User: The target is a HEPN domain-containing protein from Synechococcales.

Target sequence: MANPDAEAMLRIARRDLKAAEVLQDTSIAEANWGFQIQQAVEKALKAWLLSLGDDPPFIHNLTSLFGRLADAGESVEGFLPLEAFTAFAVQFRYDAEPESMELDRQLWHQQAVALVDHVAEVVRSTP

Starting nanobody sequence: QVQLVETGGGLVQPGGSLRLSCTASGFTIRFYSMNWVRQAPGKGLEWLSGIGGFDGLTSYADSVKGRFTISRDNAKNTLYLQMNSLQPDDTAVYFCARLFLLDGGRIVTRGAYWGQGTQVTVSS

In silico complex, binder last:
């Protein structure tokens, strides 16, 4: 039986991804785009934890969320580069002049979508 | 395939300095939290320092804060640990690791990648 809180959080994560897709235009500040990706990834990881019966922490640190999933025995390695987006929720959000990393926004968007799709399958399949 | 290779260990006198290097292959260190961990003879693993992915934010265990400095060179895909004011109880095998820390500093060993380690010996 799918966890309704996990399903609701995934719906929000997909809305965040749709917003991030609009922000892929490189004329838009990288920090704004990166923050939106971070929001989607955070919610997907929290939905994943909810599906396992965990109460996800009230934090923005993606490394800690991935760590909790790994500690619970989940296979997270294919998604780990996304943990670096923590920077957009913490350091870069308070830096008026952050150095642009010129990230490939399409590539990273596709990886965030892959995470959300994976979590949707986990949520649907969890007894 | 993920590999981490530590170099730079050796024998040093008390009060001395040493710089460890860790060259990564099979992944780009810029995207990951990278860490230094040590294991003294007959002891468990002790986390020492970490550096965050994109932002490069650093953190240190109290035992090394002010004496050790973590850094990285993304172009060389290499992590560093500068160790100053070394004392005999810093003697250990030092590991470079791609691992997770939970809140409260607990190392998650599941899914971690480690180098082979490099020996640091501090003695007169």
């Amino acid at each position: 039986m799918a966890n309704p809180d996990a399903e609701a959080m995934l719906r929000i994560a997909r809305r965040d991804l749709k917003a991030a897709e609009v922000l892929q235009d490189t004329s838009i500040a990288e920090a704004n785009w990166g923050f939106q990706i971070q929001q989607a990834v955070e919610k997907a990881l929290k939905a994943w934890l909810l599906s396992l019966g965990d109460d996800p922490p009230f934090i923005h640190n993606l490394t800690s969320l991935f760590g909790r999933l790994a500690d619970a025995g989940e296979s997270v390695e294919g998604f780990l580069p996304l943990e670096a987006f923590t920077a957009f929720a913490v350091q870069f959000r308070y830096d008026a002049e952050p150095e642009s990393m010129e990230l490939d926004r399409q590539l990273w968007h596709q990886q965030a979508v892959a995470l959300v799709d994976h979590v949707a399958e986990v949520v649907r399949s969890t007894p | 395939q993920v590999q981490l290779v530590e170099t730079g260990g050796g024998l040093v006198q008390p009060g001395g300095s040493l710089r460890l290097s860790c060259t990564a292959s099979g992944f780009t260190i810029r995207f990951y939290s990278m860490n230094w961990v040590r294991q003294a003879p007959g002891k468990g693993l002790e986390w020492l320092s970490g550096i965050g992915g994109f932002d490069g934010l650093t953190s240190y265990a109290d035992s090394v804060k002010g004496r050790f400095t973590i850094s990285r060179d993304n172009a060389k895909n290499t992590l560093y640990l500068q160790m100053n004011s070394l004392q005999p109880d810093d003697t250990a095998v030092y590991f470079c690791a791609r691992l997770f820390l939970l809140d409260g500093g607990r190392i998650v060993t599941r899914g971690a990648y480690w180098g082979q380690g490099t020996q640091v010996t501090v003695s007169s």

All structures and binding effects here are computed predictions that only experiments could confirm. What does F31Y in the binder's CDR1 do?

Model: It scores above the starting design and becomes the baseline. Binder F31 rests against target W108, while tyrosine keeps that contact and also reaches target P81. Elsewhere, binder R110 gains a contact with target G73. The ring seems to cover more of this helical surface as a tyrosine.

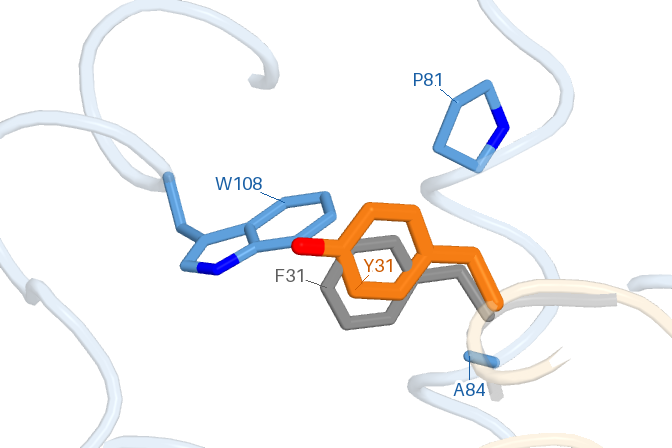
F31Y is shown with the old side chain in gray, the new one in orange, and target P81, A84 and W108 in blue. Dashes in these pictures mark polar contacts in a single prediction; some don't hold up in repeat predictions, and the text doesn't count them.

User: What about Y31L at the same position?

Model: The modelled interaction gets weaker, so Y31 stays. The leucine design cannot be placed reliably, leaving its contacts unknown. A flat ring probably spans target P81 and W108 better than a shorter, branched chain.

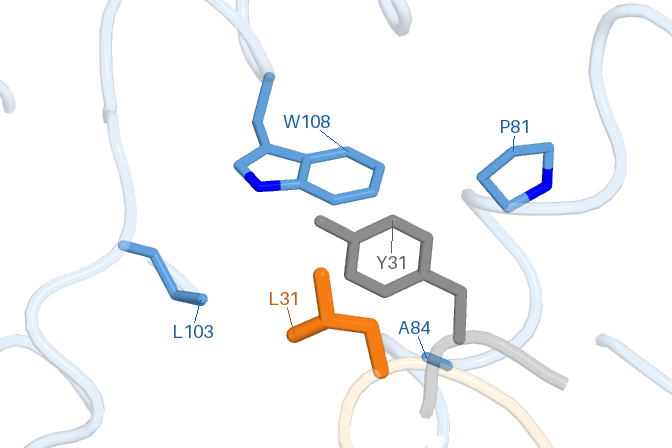
Y31L is shown beside target P81, A84, L103 and W108.

User: How does F54V in CDR2 fare?

Model: It ranks far worse than the baseline. Binder F54 sits in a hydrophobic patch formed by target A84, F85, F88, M101, L103 and W108. With valine, the prediction settles on no dependable arrangement. Valine is also nonpolar, but likely too small to fill that space.

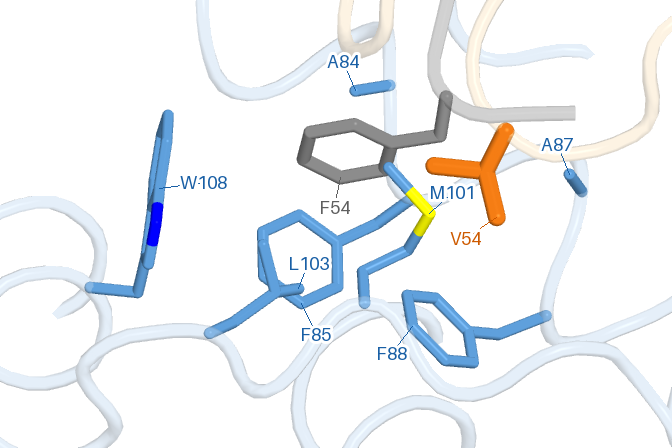
F54V is shown among target A84, F85, F88, M101, L103 and W108.

User: And F54Y?

Model: This design also scores far below the baseline, and its placement is uncertain. Tyrosine differs only by a hydroxyl, which suggests that the patch around target F85 and F88 lacks either the room or a hydrogen-bond partner for that group. The binder keeps F54.

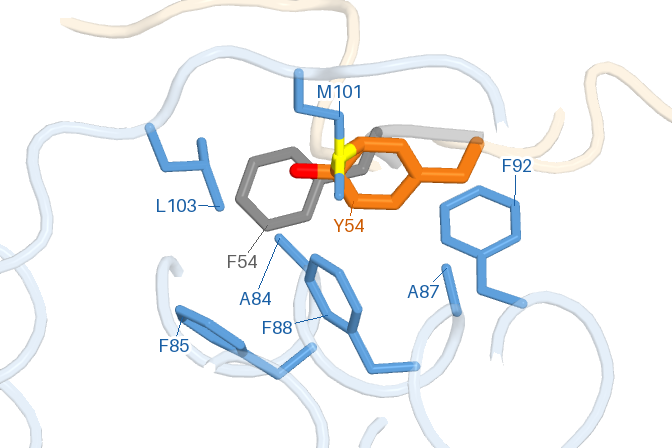
F54Y appears with target A84, F85, F88, F92, M101 and L103.

User: What happens with R98L in CDR3?

Model: It ranks worse. Binder R98 forms a salt bridge with target E77, which uncharged leucine cannot make. Losing that pairing is a plausible cause, though there is no trustworthy model of the new interface to check.

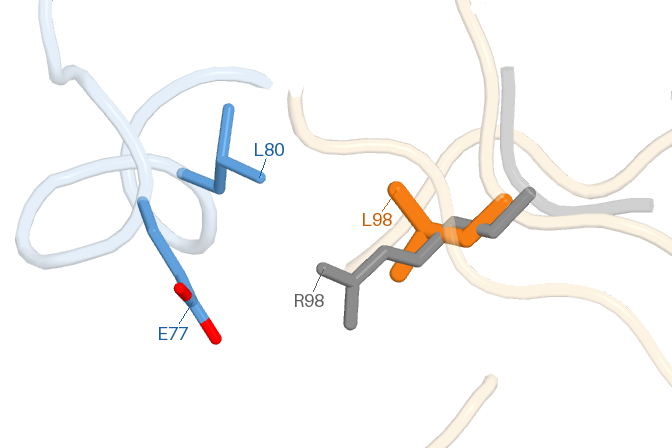
R98L is shown near target E77 and L80.

User: How does R110L, also in CDR3, compare?

Model: The modelled interaction gets much weaker. Binder R110 lies against target A70, D71 and G73, where a helix gives way to a loop, and the leucine design has no clear docking position. Arginine's reach or charge may matter near acidic target D71, although no salt bridge is predicted between them.

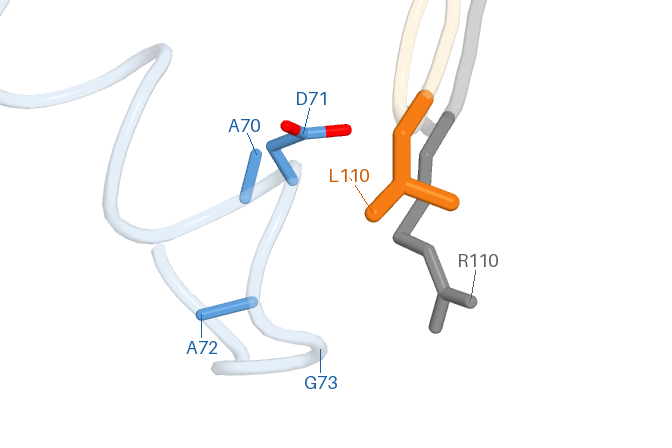
R110L is laid onto the earlier design's pose, beside target A70, D71, A72 and G73.

User: What does V108I in that loop do?

Model: It scores below the baseline. Binder V108 touches target D71, but where isoleucine would sit is unresolved. Its extra carbon may crowd a spot that valine already fits.

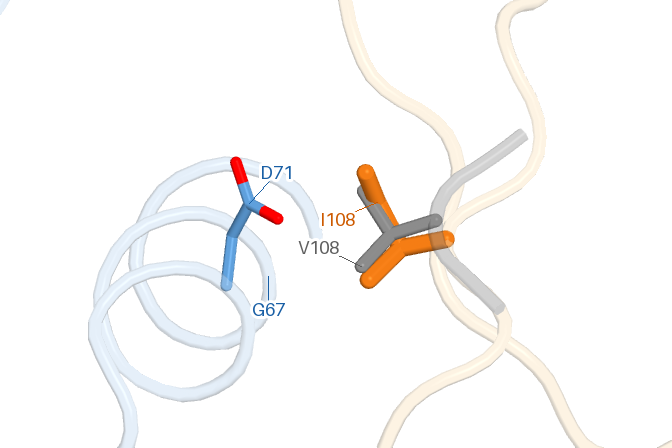
V108I appears next to target G67 and D71.

User: Back in CDR1, what about Y32F?

Model: It ranks better, and the baseline now carries F31Y and Y32F. Both rings lie against target L80 and P81, so the contacts alone don't explain the gain. Possibly these nonpolar neighbours favor a ring with no hydroxyl to pull away from water.

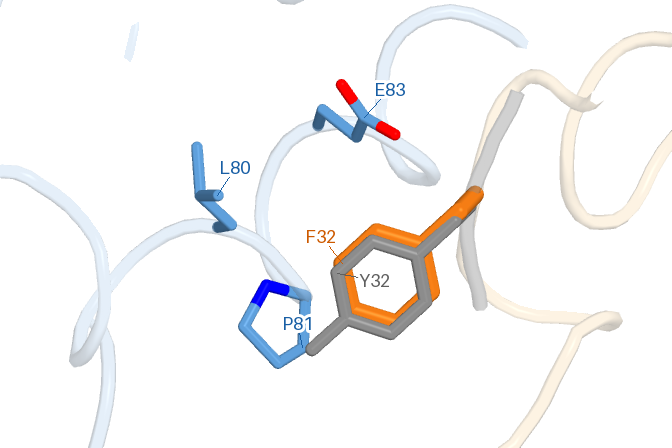
Y32F is shown with target L80, P81 and E83.

User: How does F100W in CDR3 turn out?

Model: It scores far below the new baseline. Binder F100 nestles against target T63, F66, G67, A70 and L80, where the small glycine and alanine let a ring approach the helix closely. The tryptophan design yields no reliable complex, perhaps because its larger ring system does not fit.

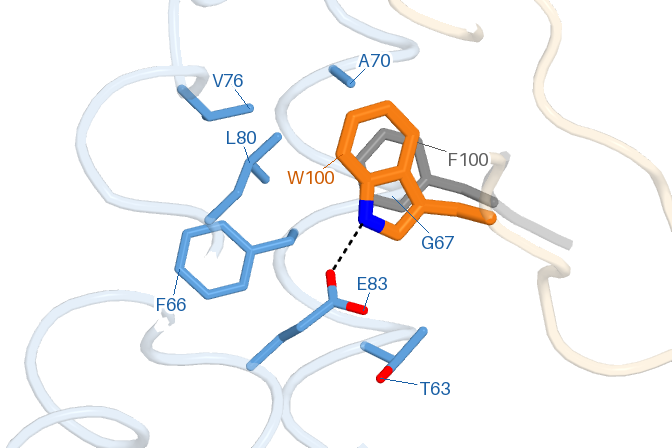
F100W is shown among target T63, F66, G67, A70 and L80.

User: What about R110M?

Model: It ranks far worse. In this baseline, binder R110 contacts target A70 and G73; with methionine, the binder's position is uncertain. Since both leucine and the longer, more flexible methionine fall short, arginine's charged tip may be what suits this spot.

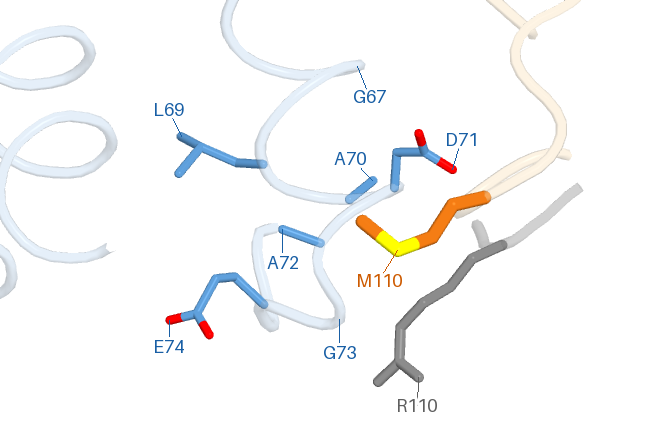
R110M is overlaid on the earlier design's pose, near target A70, D71, G73 and E74.

User: And S33T in CDR1?

Model: The modelled interaction gets weaker. Serine and threonine both make a backbone hydrogen bond with target E83, so that contact offers no explanation. Threonine's added methyl might strain the loop, and the binder keeps S33.

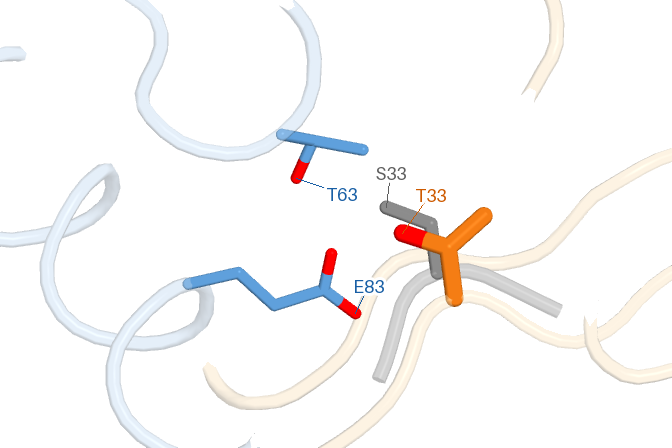
S33T appears beside target T63 and E83.

User: What does Y31L do now that the binder has F32?

Model: It again scores below the baseline. This time leucine can be placed: it touches target W108 but loses tyrosine's contact with target P81. That supports the idea that binder position 31 does best when it bridges both.

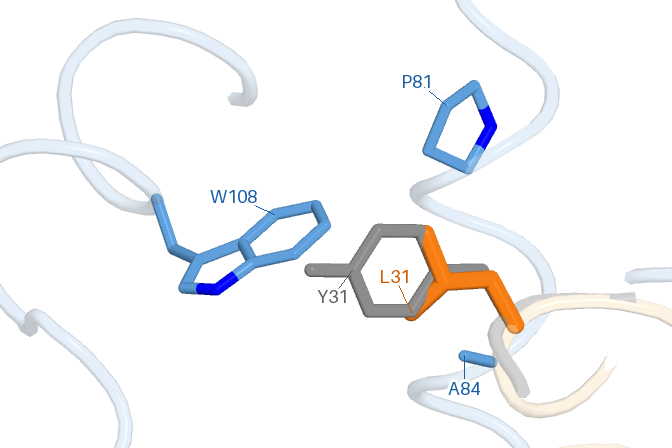
Y31L is shown with target P81, A84 and W108.

User: How does G104D in CDR3 fare?

Model: The modelled interaction gets much stronger, and G104D joins the baseline. Binder G104 has no consistent target contact, and aspartate only grazes target R68. Its neighbours gain more: binder L102 now meets target S64, while binder D103 touches target I59 and adds a backbone hydrogen bond with target S64. Replacing flexible glycine may steady the loop in a shape that fits, and the negative charge may help near target R68.

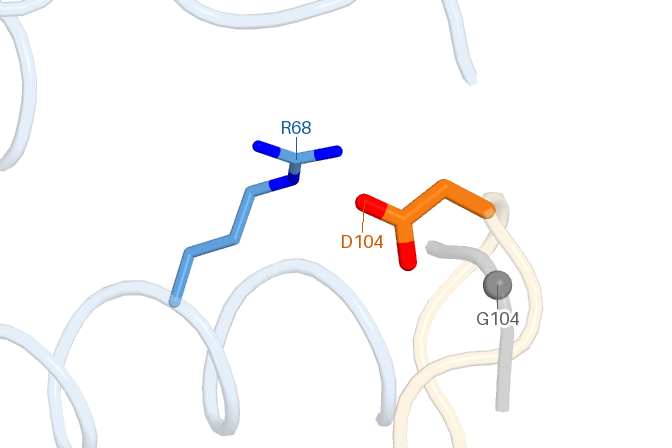
G104D is shown near target R68, with the old binder laid onto the new pose.

User: What happens with F100M?

Model: It ranks far worse, even though methionine touches the same target residues, T63, F66, G67, A70 and L80. Nearby, binder V108 gains target G67, and binder R106 no longer sits close to the like-charged target R68. However, target S64 loses both its contact with binder L102 and its backbone hydrogen bond with binder D103. Taken with F100W, this suggests that a phenyl ring has the size and rigidity to seat the loop.

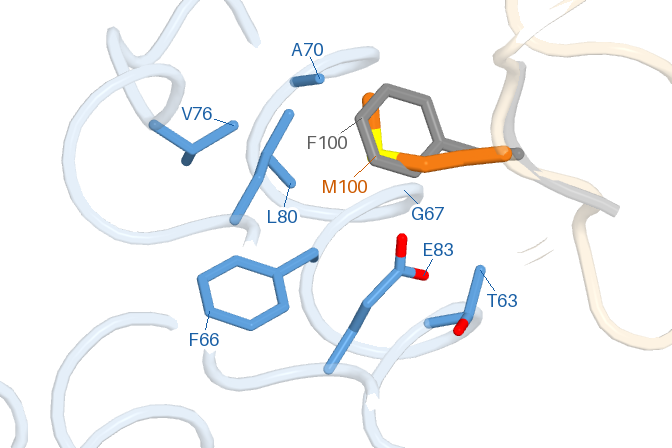
F100M appears among target T63, F66, G67, A70 and L80.

User: What about D103W in the same loop?

Model: That design scores far below the baseline. Binder D103 touches target I59, hydrogen-bonds with target S64 and forms a salt bridge with target R68. Tryptophan gives no dependable binding geometry, probably because it swaps the carboxylate serving that polar network for a bulky, uncharged ring.

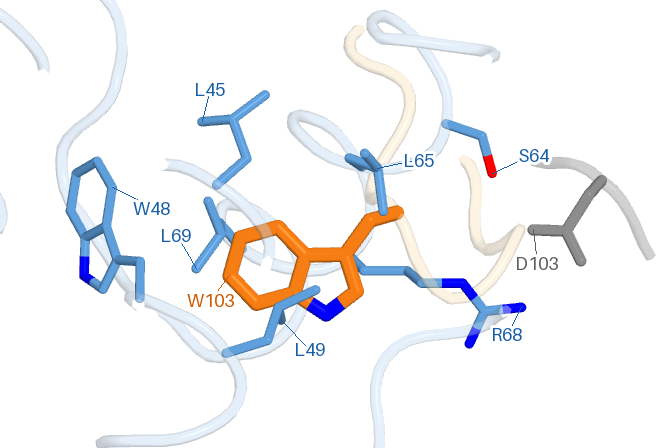
D103W is laid onto the earlier design's pose, with target W48, S64, L65 and R68.

User: How does F54R in CDR2 compare?

Model: The modelled interaction gets much weaker, and the binder cannot be positioned with confidence. Arginine would bring a charge to the nonpolar patch around target F85, F88 and L103, where burial is likely costly. Like valine and tyrosine, it points to a need for a large side chain without polar groups.

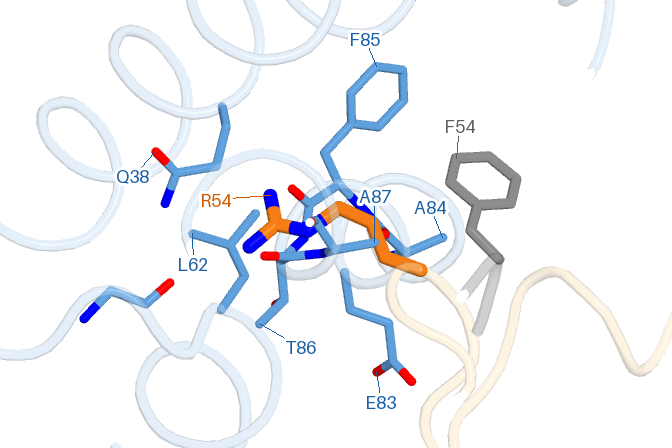
F54R is overlaid on the earlier design's pose, near target E83, A84, F85 and A87.

User: And G53Y, next door?

Model: It ranks worse. Binder G53 only brushes target A84 and A87, whereas tyrosine hydrogen-bonds to target T63 and lies against target E83, A84 and T86. Binder R30 also gains a hydrogen bond to the backbone of target M101, and binder Y31 reaches target A84. But binder F54, while picking up target A87, loses target F85 and F88. The added contacts apparently cannot make up for disturbing that hydrophobic fit.

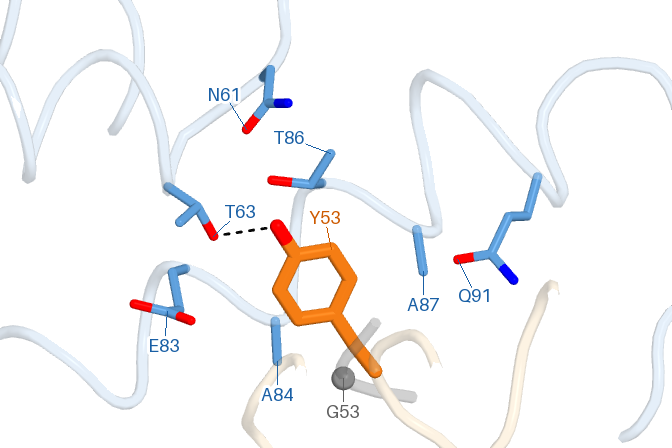
G53Y is shown with target T63, E83, A84, T86 and A87.

User: What does D104S in CDR3 do?

Model: It scores below the baseline, so D104 stays. Aspartate's light touch on target R68 disappears, and serine makes no lasting contact of its own. Binder L102 also loses target R68, while binder R106 is no longer close to that like charge. Since both serine and glycine trail aspartate, the negative charge probably contributes, perhaps by easing repulsion between those arginines.

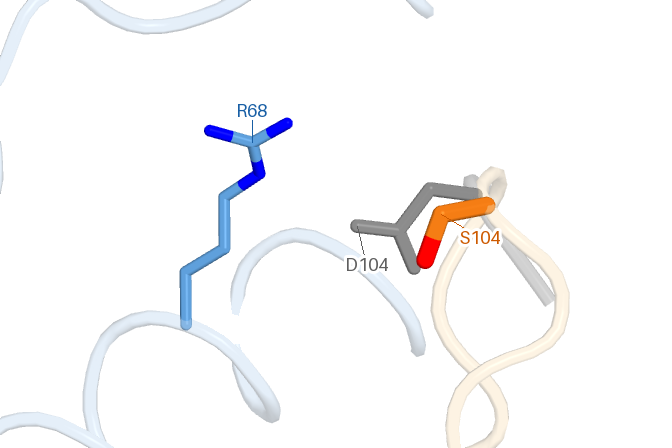
D104S appears beside target R68.

User: Which design ranks best overall?

Model: The one carrying F31Y, Y32F and G104D. It scores far above the start, and its interface is predicted with confidence.

Its sequence: QVQLVETGGGLVQPGGSLRLSCTASGFTIRYFSMNWVRQAPGKGLEWLSGIGGFDGLTSYADSVKGRFTISRDNAKNTLYLQMNSLQPDDTAVYFCARLFLLDDGRIVTRGAYWGQGTQVTVSS

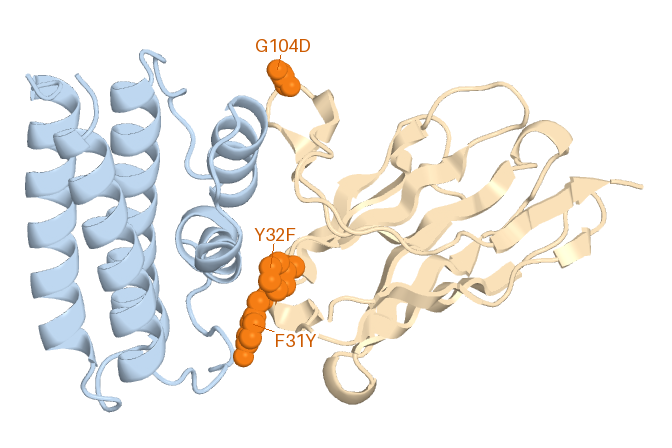
The whole final complex is shown with the target in pale blue, the binder in pale orange, and side chains that differ from the start as orange spheres.

User: What does this target want from a binder?

Model: The predictions favor closely fitted aromatic rings. Phenylalanine suits binder position 54, in the patch around target F85, F88 and L103, and position 100, against the helix bearing target F66 and G67. Every replacement tried at either position ranks far worse. In CDR1, they favor tyrosine at 31, spanning target P81 and W108, and phenylalanine at 32, against target L80 and P81.

Around these rings, they favor complementary charges: binder D103 and D104 near target R68, and binder R98 with target E77. Binder R106 also pairs with target D71, though no replacement tests it. At binder position 110, arginine near target G73 ranks well ahead of the nonpolar alternatives tried.

The predictions argue against stripping these charges, putting polar groups at binder position 54, or adding bulk at binder S33, G53 and V108. Even a replacement that adds contacts can rank worse when a neighbouring ring loses its fit.